# Antibody variants against a MoaF-like domain-containing protein

The target was a MoaF-like domain-containing protein from Hyphomicrobiales.

Target sequence: MTKHCLPVGLEIDVSYPNFHVSLSLLSASLLQFEIKEGPFARTEIVVIEVLPLGNGVFIMSWREKDGATVTNVQDYDRGLVYSFATLPMDSSCE

Starting Fv, with heavy (HC) and light (LC) chains each numbered sequentially: VH: EVQLVESGGGLVQPGGSLRLSCAASGFSLSTRAIHWVRQAPGKGLEWVASIFATLGLISYADSVKGRFTISADTSKNTAYLQMNSLRAEDTAVYYCARQRKFYLSPGRNSISLDYWGQGTLVTVSS VL: DIQMTQSPSSLSASVGDRVTITCRASQSTYSYVAWYQQKPGKAPKLLIYSDTTLQSGVPSRFSGSRSGTDFTLTISSLQPEDFATYYCQQSGSYSPQLTFGQGTKVEIK

The two are predicted to dock like this:
């Protein structure tokens, strides 16, 4: 199976129920995201890992400055995204 | 300035072949999908095929599957439509068009064509 | 398989009129609608994408809306340059295949 990589310079809009995110692929490993409005508004550059799954589907994951981790399953064939985020580890012992 | 210029149209007999070219400028084919859309004389728009070459994504309309092949050469910033086993009903102006940047959302997509070439006429007639 | 049915297929109007064109999808979909304008002998031009968003350079007299499976393009005050054929377009819910309505011709009265 031919392995495909996301192209540098790719720009994507991602719409979630409560906020909108613009993504720009700056290099193979650097992503800039921008949230223009709301309580999460900011621009941040993150180091990403990308795993191609075939047929235009990619797993993209990164850690944000606040310690949050984000994993996106991005389906460019269907135009869909599935996102999973974990908050920074709590200092409480559980 | 974004431009798309189609070429390669002409008169061809039924069963014949033609290759159309779509030369892009003002953007890179590496970051955008390209679509072919045709319009028979006096008729509406019919989607034919799409390619996002860098991601290996290709789709065809049922009416052309097995006869048409879409391809792209990102180093030349050019997309192609190879048309084989041509039929009279393939007679149309063929447009290439650029897909707007992706809009990803849970359960919804937004695919639209923000820039179009001026088209190239393909006539399939004896 | 999604079909897009436009109505009316043609209409006659005067400069200054409010014009409304409707597209209906054959079933509920998860995709947004785009609208295109085409003048004779010219390529189509994107007017509206994502149901309601105007493409850059498109006059504000054009607007789009959605209600269920009904999609509407409105021209609030028709201008001489607006006499053209208009197409709606949708993609499949889980497919990049595009479907165009059959077109609505807007003619000078």

All structures and binding outcomes below were computed, and none was measured experimentally.

## 1. HC S30V and F102H

HC S30, in CDR-H1, grazed target P7, while HC F102, in CDR-H3, packed on target Y76 and formed a backbone hydrogen bond with D13. When both mutations were tried, predicted binding held steady, and the starting design remained the incumbent. Valine packed on P7, histidine preserved both contacts of the phenylalanine, and HC S105 gained a backbone bond to target G79. Another flat ring apparently sufficed at HC 102.

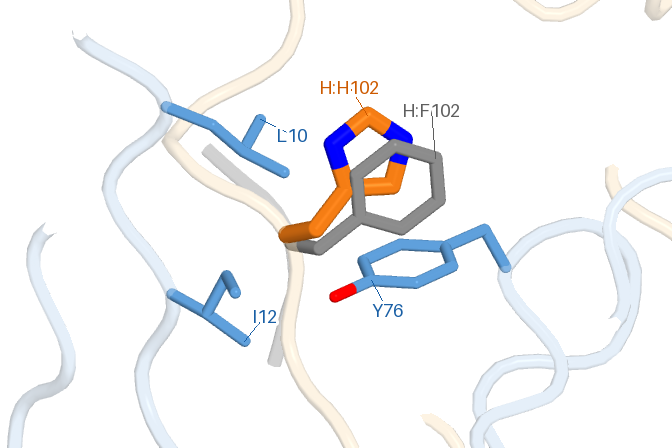
HC F102H beside target L10, I12 and Y76, with the old side chain gray, the new one orange and target residues blue. Throughout, dashed lines are the polar contacts of just the one model drawn; the text goes by what most predictions agree on, which may be fewer bonds.

## 2. HC K101R, Y103R and S105T

In CDR-H3, HC K101 lay against target E11 and formed a salt bridge with D13. HC Y103 packed on target S15 and H20, hydrogen-bonding to the former, and HC S105 only brushed S15 and G79–V81. Following these mutations, the antibody was predicted to bind more tightly, and the variant became the incumbent.

HC R101 bridged both target acids and bonded to the I12 backbone, as its broad guanidinium group allowed. HC R103 kept the S15 bond and packed on D13 rather than H20, while HC T105 made backbone bonds with G79 and V81. Better charge pairing and a strand-favoring threonine plausibly helped, although their contributions were not separated.

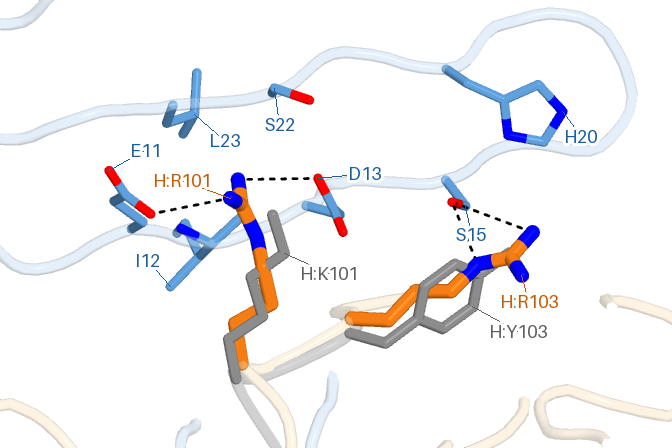
HC K101R and Y103R near target E11, I12, D13, S15 and H20.

## 3. HC R101N, F102Y and T105I

HC R101 paired with target E11 and D13, HC F102 packed on I12 and Y76, and HC T105 bonded to G79 and V81. The modelled outcome was a large loss of binding, and the incumbent stood. Tyrosine added a bond to the target Y76 backbone, but the short, neutral asparagine made no salt bridges, and isoleucine lost the backbone bonds. Either deficit could have explained the decline.

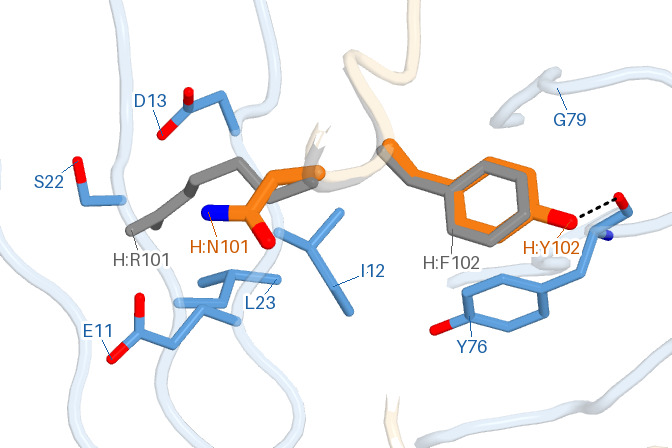
HC R101N and F102Y near target E11, I12, D13, Y76 and G79.

## 4. HC L104D and P106V, LC S95T

HC L104 bonded through its backbone to target D13 and S15 and packed on Q74, Y76, G79 and V81. HC P106 rested on target Y16, and LC S95, in CDR-L3, skimmed D77. With these mutations applied, predicted binding went down sharply, and the variant was discarded. No reliable pose emerged, but the cost of burying aspartate in a largely nonpolar site was a plausible cause.

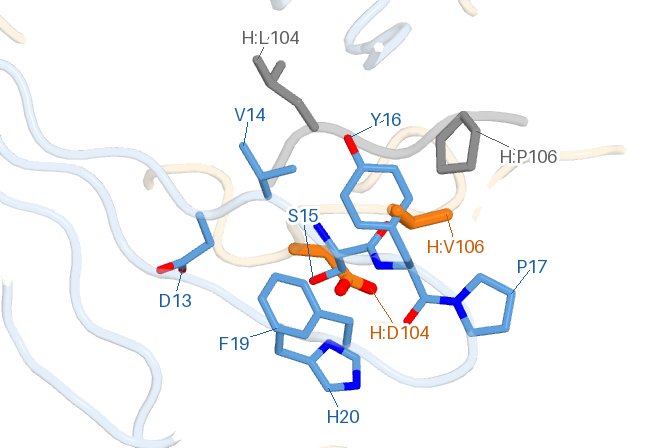
HC L104D and P106V, laid onto the incumbent's pose, near target D13, V14, S15 and Y16.

## 5. HC T31R, F102Y and R103K

HC T31 covered target P7, G9 and L10, HC F102 lay on I12 and Y76, and HC R103 packed on D13 and S15, with a hydrogen bond to the latter. Modelled binding held level in this variant, leaving the incumbent in place. Arginine touched only G9, lysine lost the S15 bond, and tyrosine added one to the Y76 backbone. These positions seemed tolerant, though gains and losses may have cancelled.

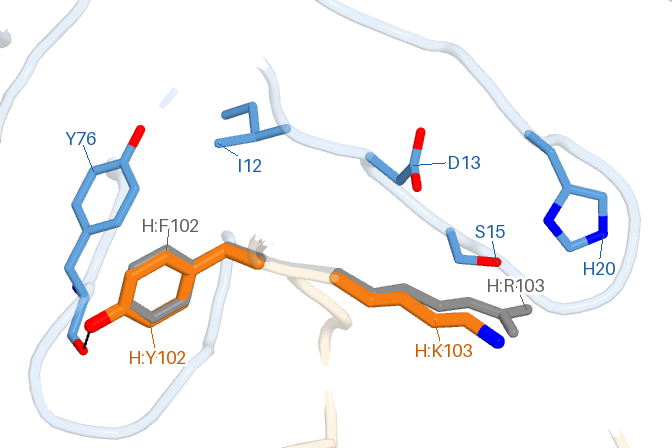
HC F102Y and R103K near target I12, D13, S15 and Y76.

## 6. HC L104S and T105S, LC S95R

HC L104 occupied the site lined by target Q74, Y76 and V81, HC T105 bonded to G79 and V81, and LC S95 lay at the margin near D77. After mutation, the antibody was expected to bind less tightly, so the incumbent was retained. HC S104 kept its backbone bonds and added one to V81, but no longer reached Q74 or Y76. HC S105 lost its backbone bonds, and LC R95 found no stable partner. The smaller side chains probably left the loop less well seated.

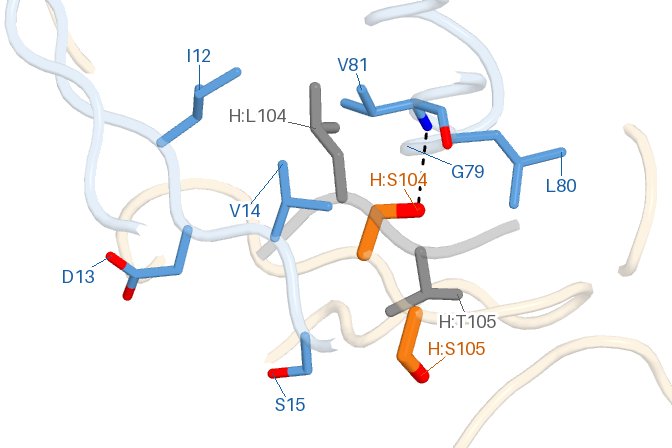
HC L104S and T105S among target D13, S15, G79, L80 and V81.

## 7. HC S30D, L55R and N109Y

HC L55, in CDR-H2, nestled against target L6, F58 and Y76, while HC S30 grazed P7 and HC N109 packed on G79. The computed result was a severe loss of binding, and nothing was carried forward. The complex could not be placed with confidence. Arginine in a hydrophobic patch was the most obvious suspect, although the other mutations may have contributed.

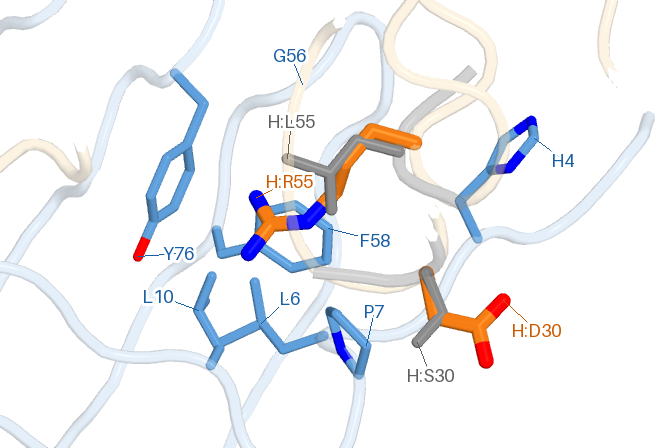
HC L55R and S30D, laid onto the incumbent's pose, near target L6, P7, F58 and Y76.

## 8. HC F52I and P106M

HC F52, in CDR-H2, made slight contact with target L10, and HC P106 packed on Y16. Once both were replaced, predicted binding fell steeply, and the incumbent stayed. Yet isoleucine packed on L10, methionine reached Y16, P17 and V81, and HC R32 gained a salt bridge with E11. HC T31 also moved from target P7, G9 and L10 to E11. This shift, or the loss of proline's rigidity, may have outweighed the added contacts.

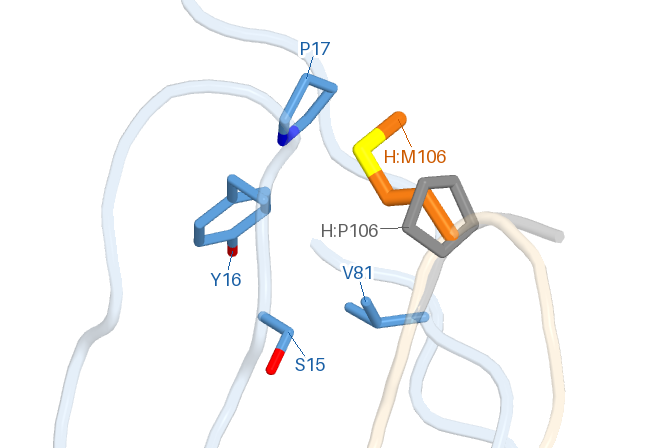
HC P106M near target S15, Y16, P17 and V81.

## 9. HC L55Q, LC Y94P

HC L55 packed on target L6, F58 and Y76, and LC Y94 lightly touched D77 and R78. When this pair was tried, modelled binding dropped greatly, and the variant was set aside. Again there was no dependable pose. The failure of a neutral polar residue, like arginine before it, suggested that HC 55 needed hydrophobicity, though proline might also have distorted CDR-L3.

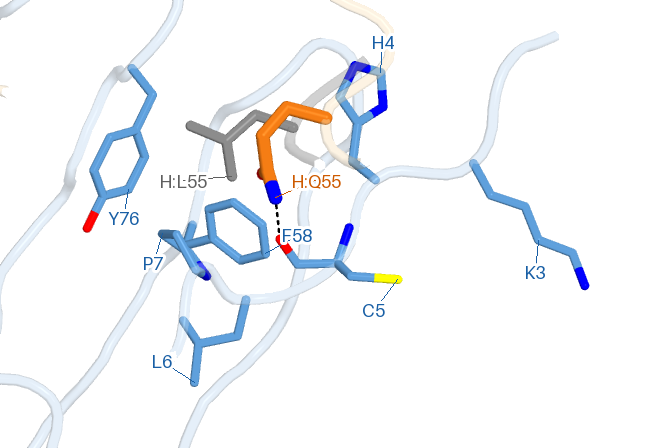
HC L55Q near target L6, P7, F58 and Y76.

## 10. HC L104V, LC S93Y

HC L104 extended to target Q74 and Y76, whereas LC S93 merely grazed R78. Following these mutations, the antibody was predicted to bind far less tightly, and the incumbent remained. Valine packed on V14, G79 and V81 but fell short of Q74 and Y76, and tyrosine made only glancing contacts. HC R101 and T105 lost their bonds to target I12 and G79, respectively. Leucine's reach therefore seemed to matter as well as its hydrophobicity.

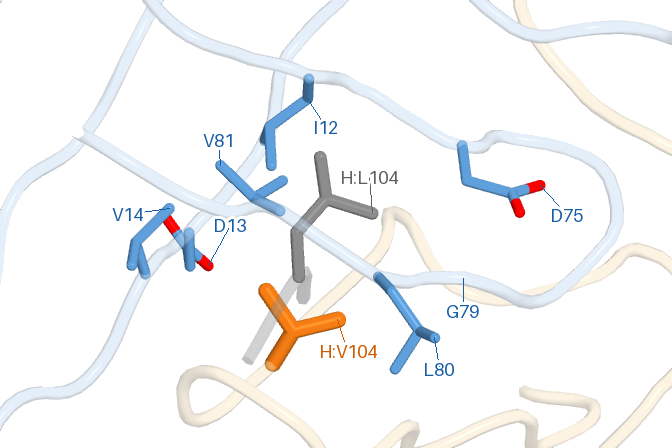
HC L104V among target I12, D13, V14, G79 and V81.

## 11. HC T31V and S110D

HC T31 sat on target P7, G9 and L10, while HC S110, in CDR-H3, had no persistent target contact. The predicted outcome was a gain in binding, and this variant became the incumbent. Valine kept the same partners, and aspartate stayed clear of the target. Exchanging a hydroxyl for a methyl group may have suited this nonpolar surface, but an indirect effect of aspartate on the loop was also possible.

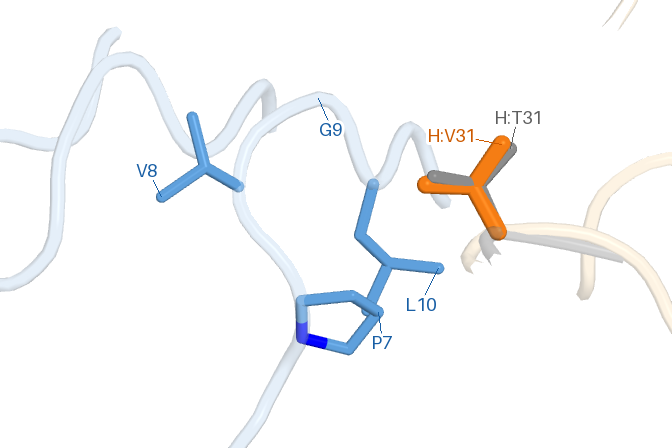
HC T31V against target P7, V8, G9 and L10.

## 12. HC R101K, T105L and N109T

HC R101 engaged target E11, I12 and D13, HC T105 bonded to G79 and V81, and HC N109 brushed R78 and G79. With these mutations applied, computed binding went down markedly, and the incumbent was kept. Lysine retained the D13 salt bridge but lost the E11 bridge and the I12 bond, suggesting that charge alone could not replace arginine. Threonine barely reached R78. Leucine preserved the backbone bonds and packed on S15, apparently at the expense of HC R103.

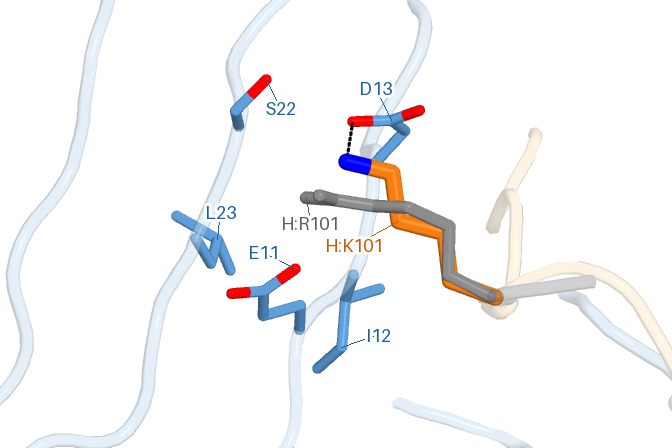
HC R101K near target E11, I12 and D13.

## 13. HC A53K and T105I

HC A53, in CDR-H2, skimmed target H4, and HC T105 was bonded to G79 and V81. In this variant, predicted binding dropped heavily, so neither mutation was adopted. Lysine gained no contact, and isoleucine lost the V81 bond. Isoleucine had also accompanied lost backbone bonds in variant 3, hinting that it fitted poorly here, although lysine could not be cleared.

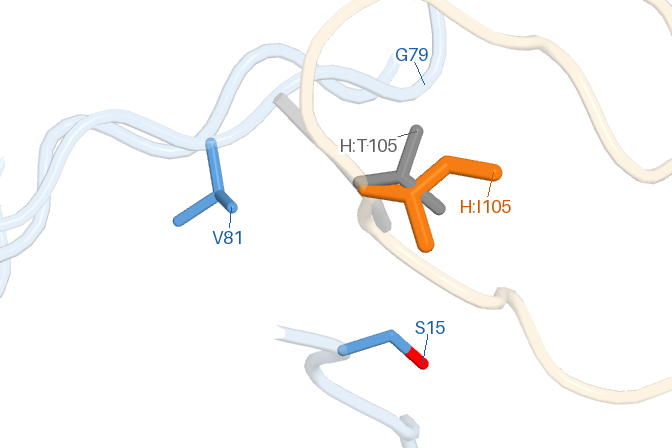
HC T105I near target S15, G79 and V81.

## 14. HC A33S and G107R

HC A33, in CDR-H1, made no lasting target contact, and HC G107, in CDR-H3, grazed target L80. Following both mutations, the antibody was expected to bind more tightly, and the variant became the incumbent. Serine still made no contact and arginine still only grazed L80, so the contacts did not explain the gain.

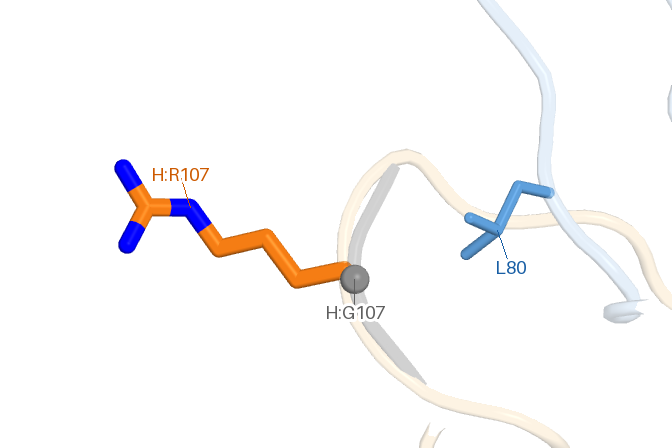
HC G107R beside target L80.

## 15. HC F52M, G56Y and T105Q

HC F52 lightly touched target P7 and L10, HC G56 brushed H4, and HC T105 bonded to G79 and V81. The modelled outcome was a large loss of binding, and the incumbent stood. Methionine only grazed P7, while tyrosine packed on T2 and H4, and HC L55 lost contact with target L6. Glutamine kept the backbone bonds but, like leucine earlier, took over packing on S15 from HC R103. Added bulk may have disturbed both loops.

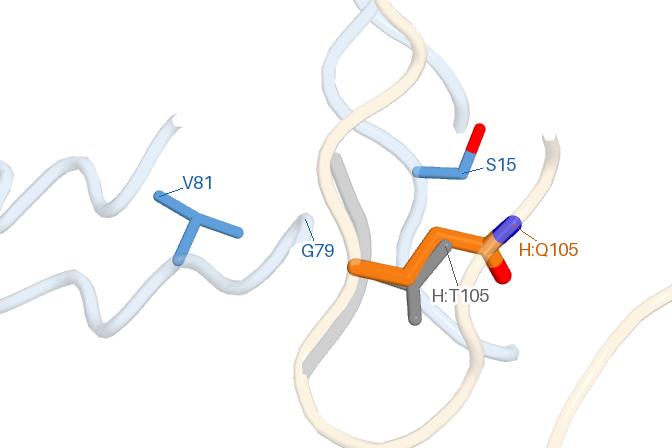
HC T105Q near target S15, G79 and V81.

## 16. HC R108Q, LC Y94H

HC R108 skimmed target G79 and L80, and LC Y94 now packed on R78. With both mutations applied, predicted binding stayed flat, and the incumbent was unchanged. Glutamine made the same light contacts, and histidine only brushed D77 and R78. These peripheral positions probably contributed little.

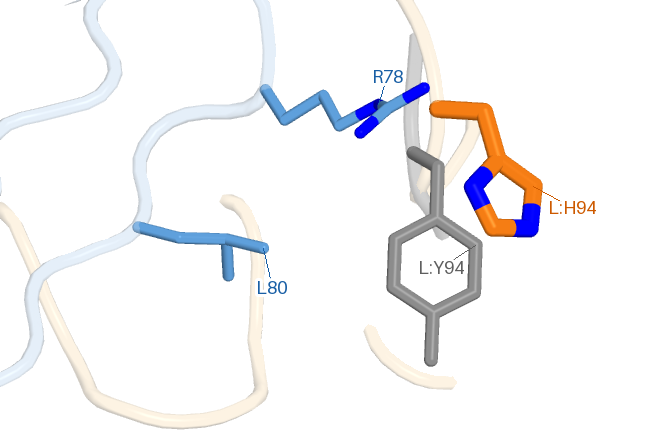
LC Y94H near target R78 and L80.

## The final design and the target's preferences

The best design was variant 14, which carried HC T31V, A33S, K101R, Y103R, S105T, G107R and S110D. It had a confidently modelled interface and was predicted to bind far better than the starting Fv.

Final sequence: VH: EVQLVESGGGLVQPGGSLRLSCAASGFSLSVRSIHWVRQAPGKGLEWVASIFATLGLISYADSVKGRFTISADTSKNTAYLQMNSLRAEDTAVYYCARQRRFRLTPRRNDISLDYWGQGTLVTVSS VL: DIQMTQSPSSLSASVGDRVTITCRASQSTYSYVAWYQQKPGKAPKLLIYSDTTLQSGVPSRFSGSRSGTDFTLTISSLQPEDFATYYCQQSGSYSPQLTFGQGTKVEIK

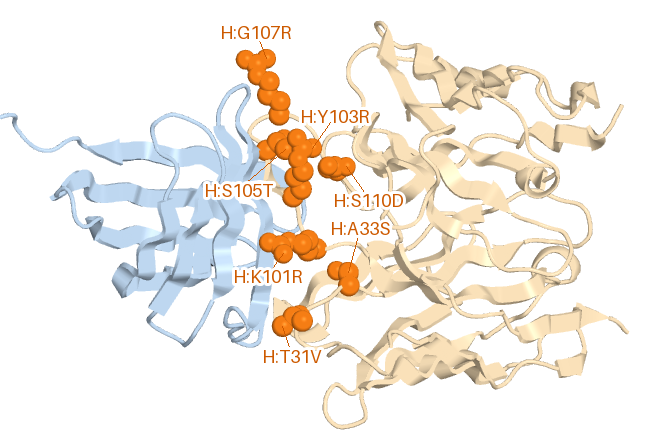
The whole final complex, with the target pale blue, the antibody pale orange and side chains that differ from the start as orange spheres.

The predictions favored an interface carried by the heavy chain, with CDR-H3 hydrogen-bonded through its backbone to target D13, S15, G79 and V81. They favored arginine at HC 101 for the acidic E11 and D13, leucine at HC 104 to reach Q74 and Y76, and compact threonine at HC 105. HC 102 accepted several aromatic rings, and HC 103 either arginine or lysine. Beyond that loop, they favored leucine at HC 55 against target L6, F58 and Y76, and possibly valine at HC 31 over P7, G9 and L10.

The predictions argued against polar or charged residues at HC 55 and 104, shorter side chains at HC 101 and 104, and extra bulk at HC 105. Variants replacing HC F52 or P106 also fared poorly. Because mutations were always combined, these preferences remained inferences, but added contacts generally did not rescue predicted binding when the central ones were disturbed.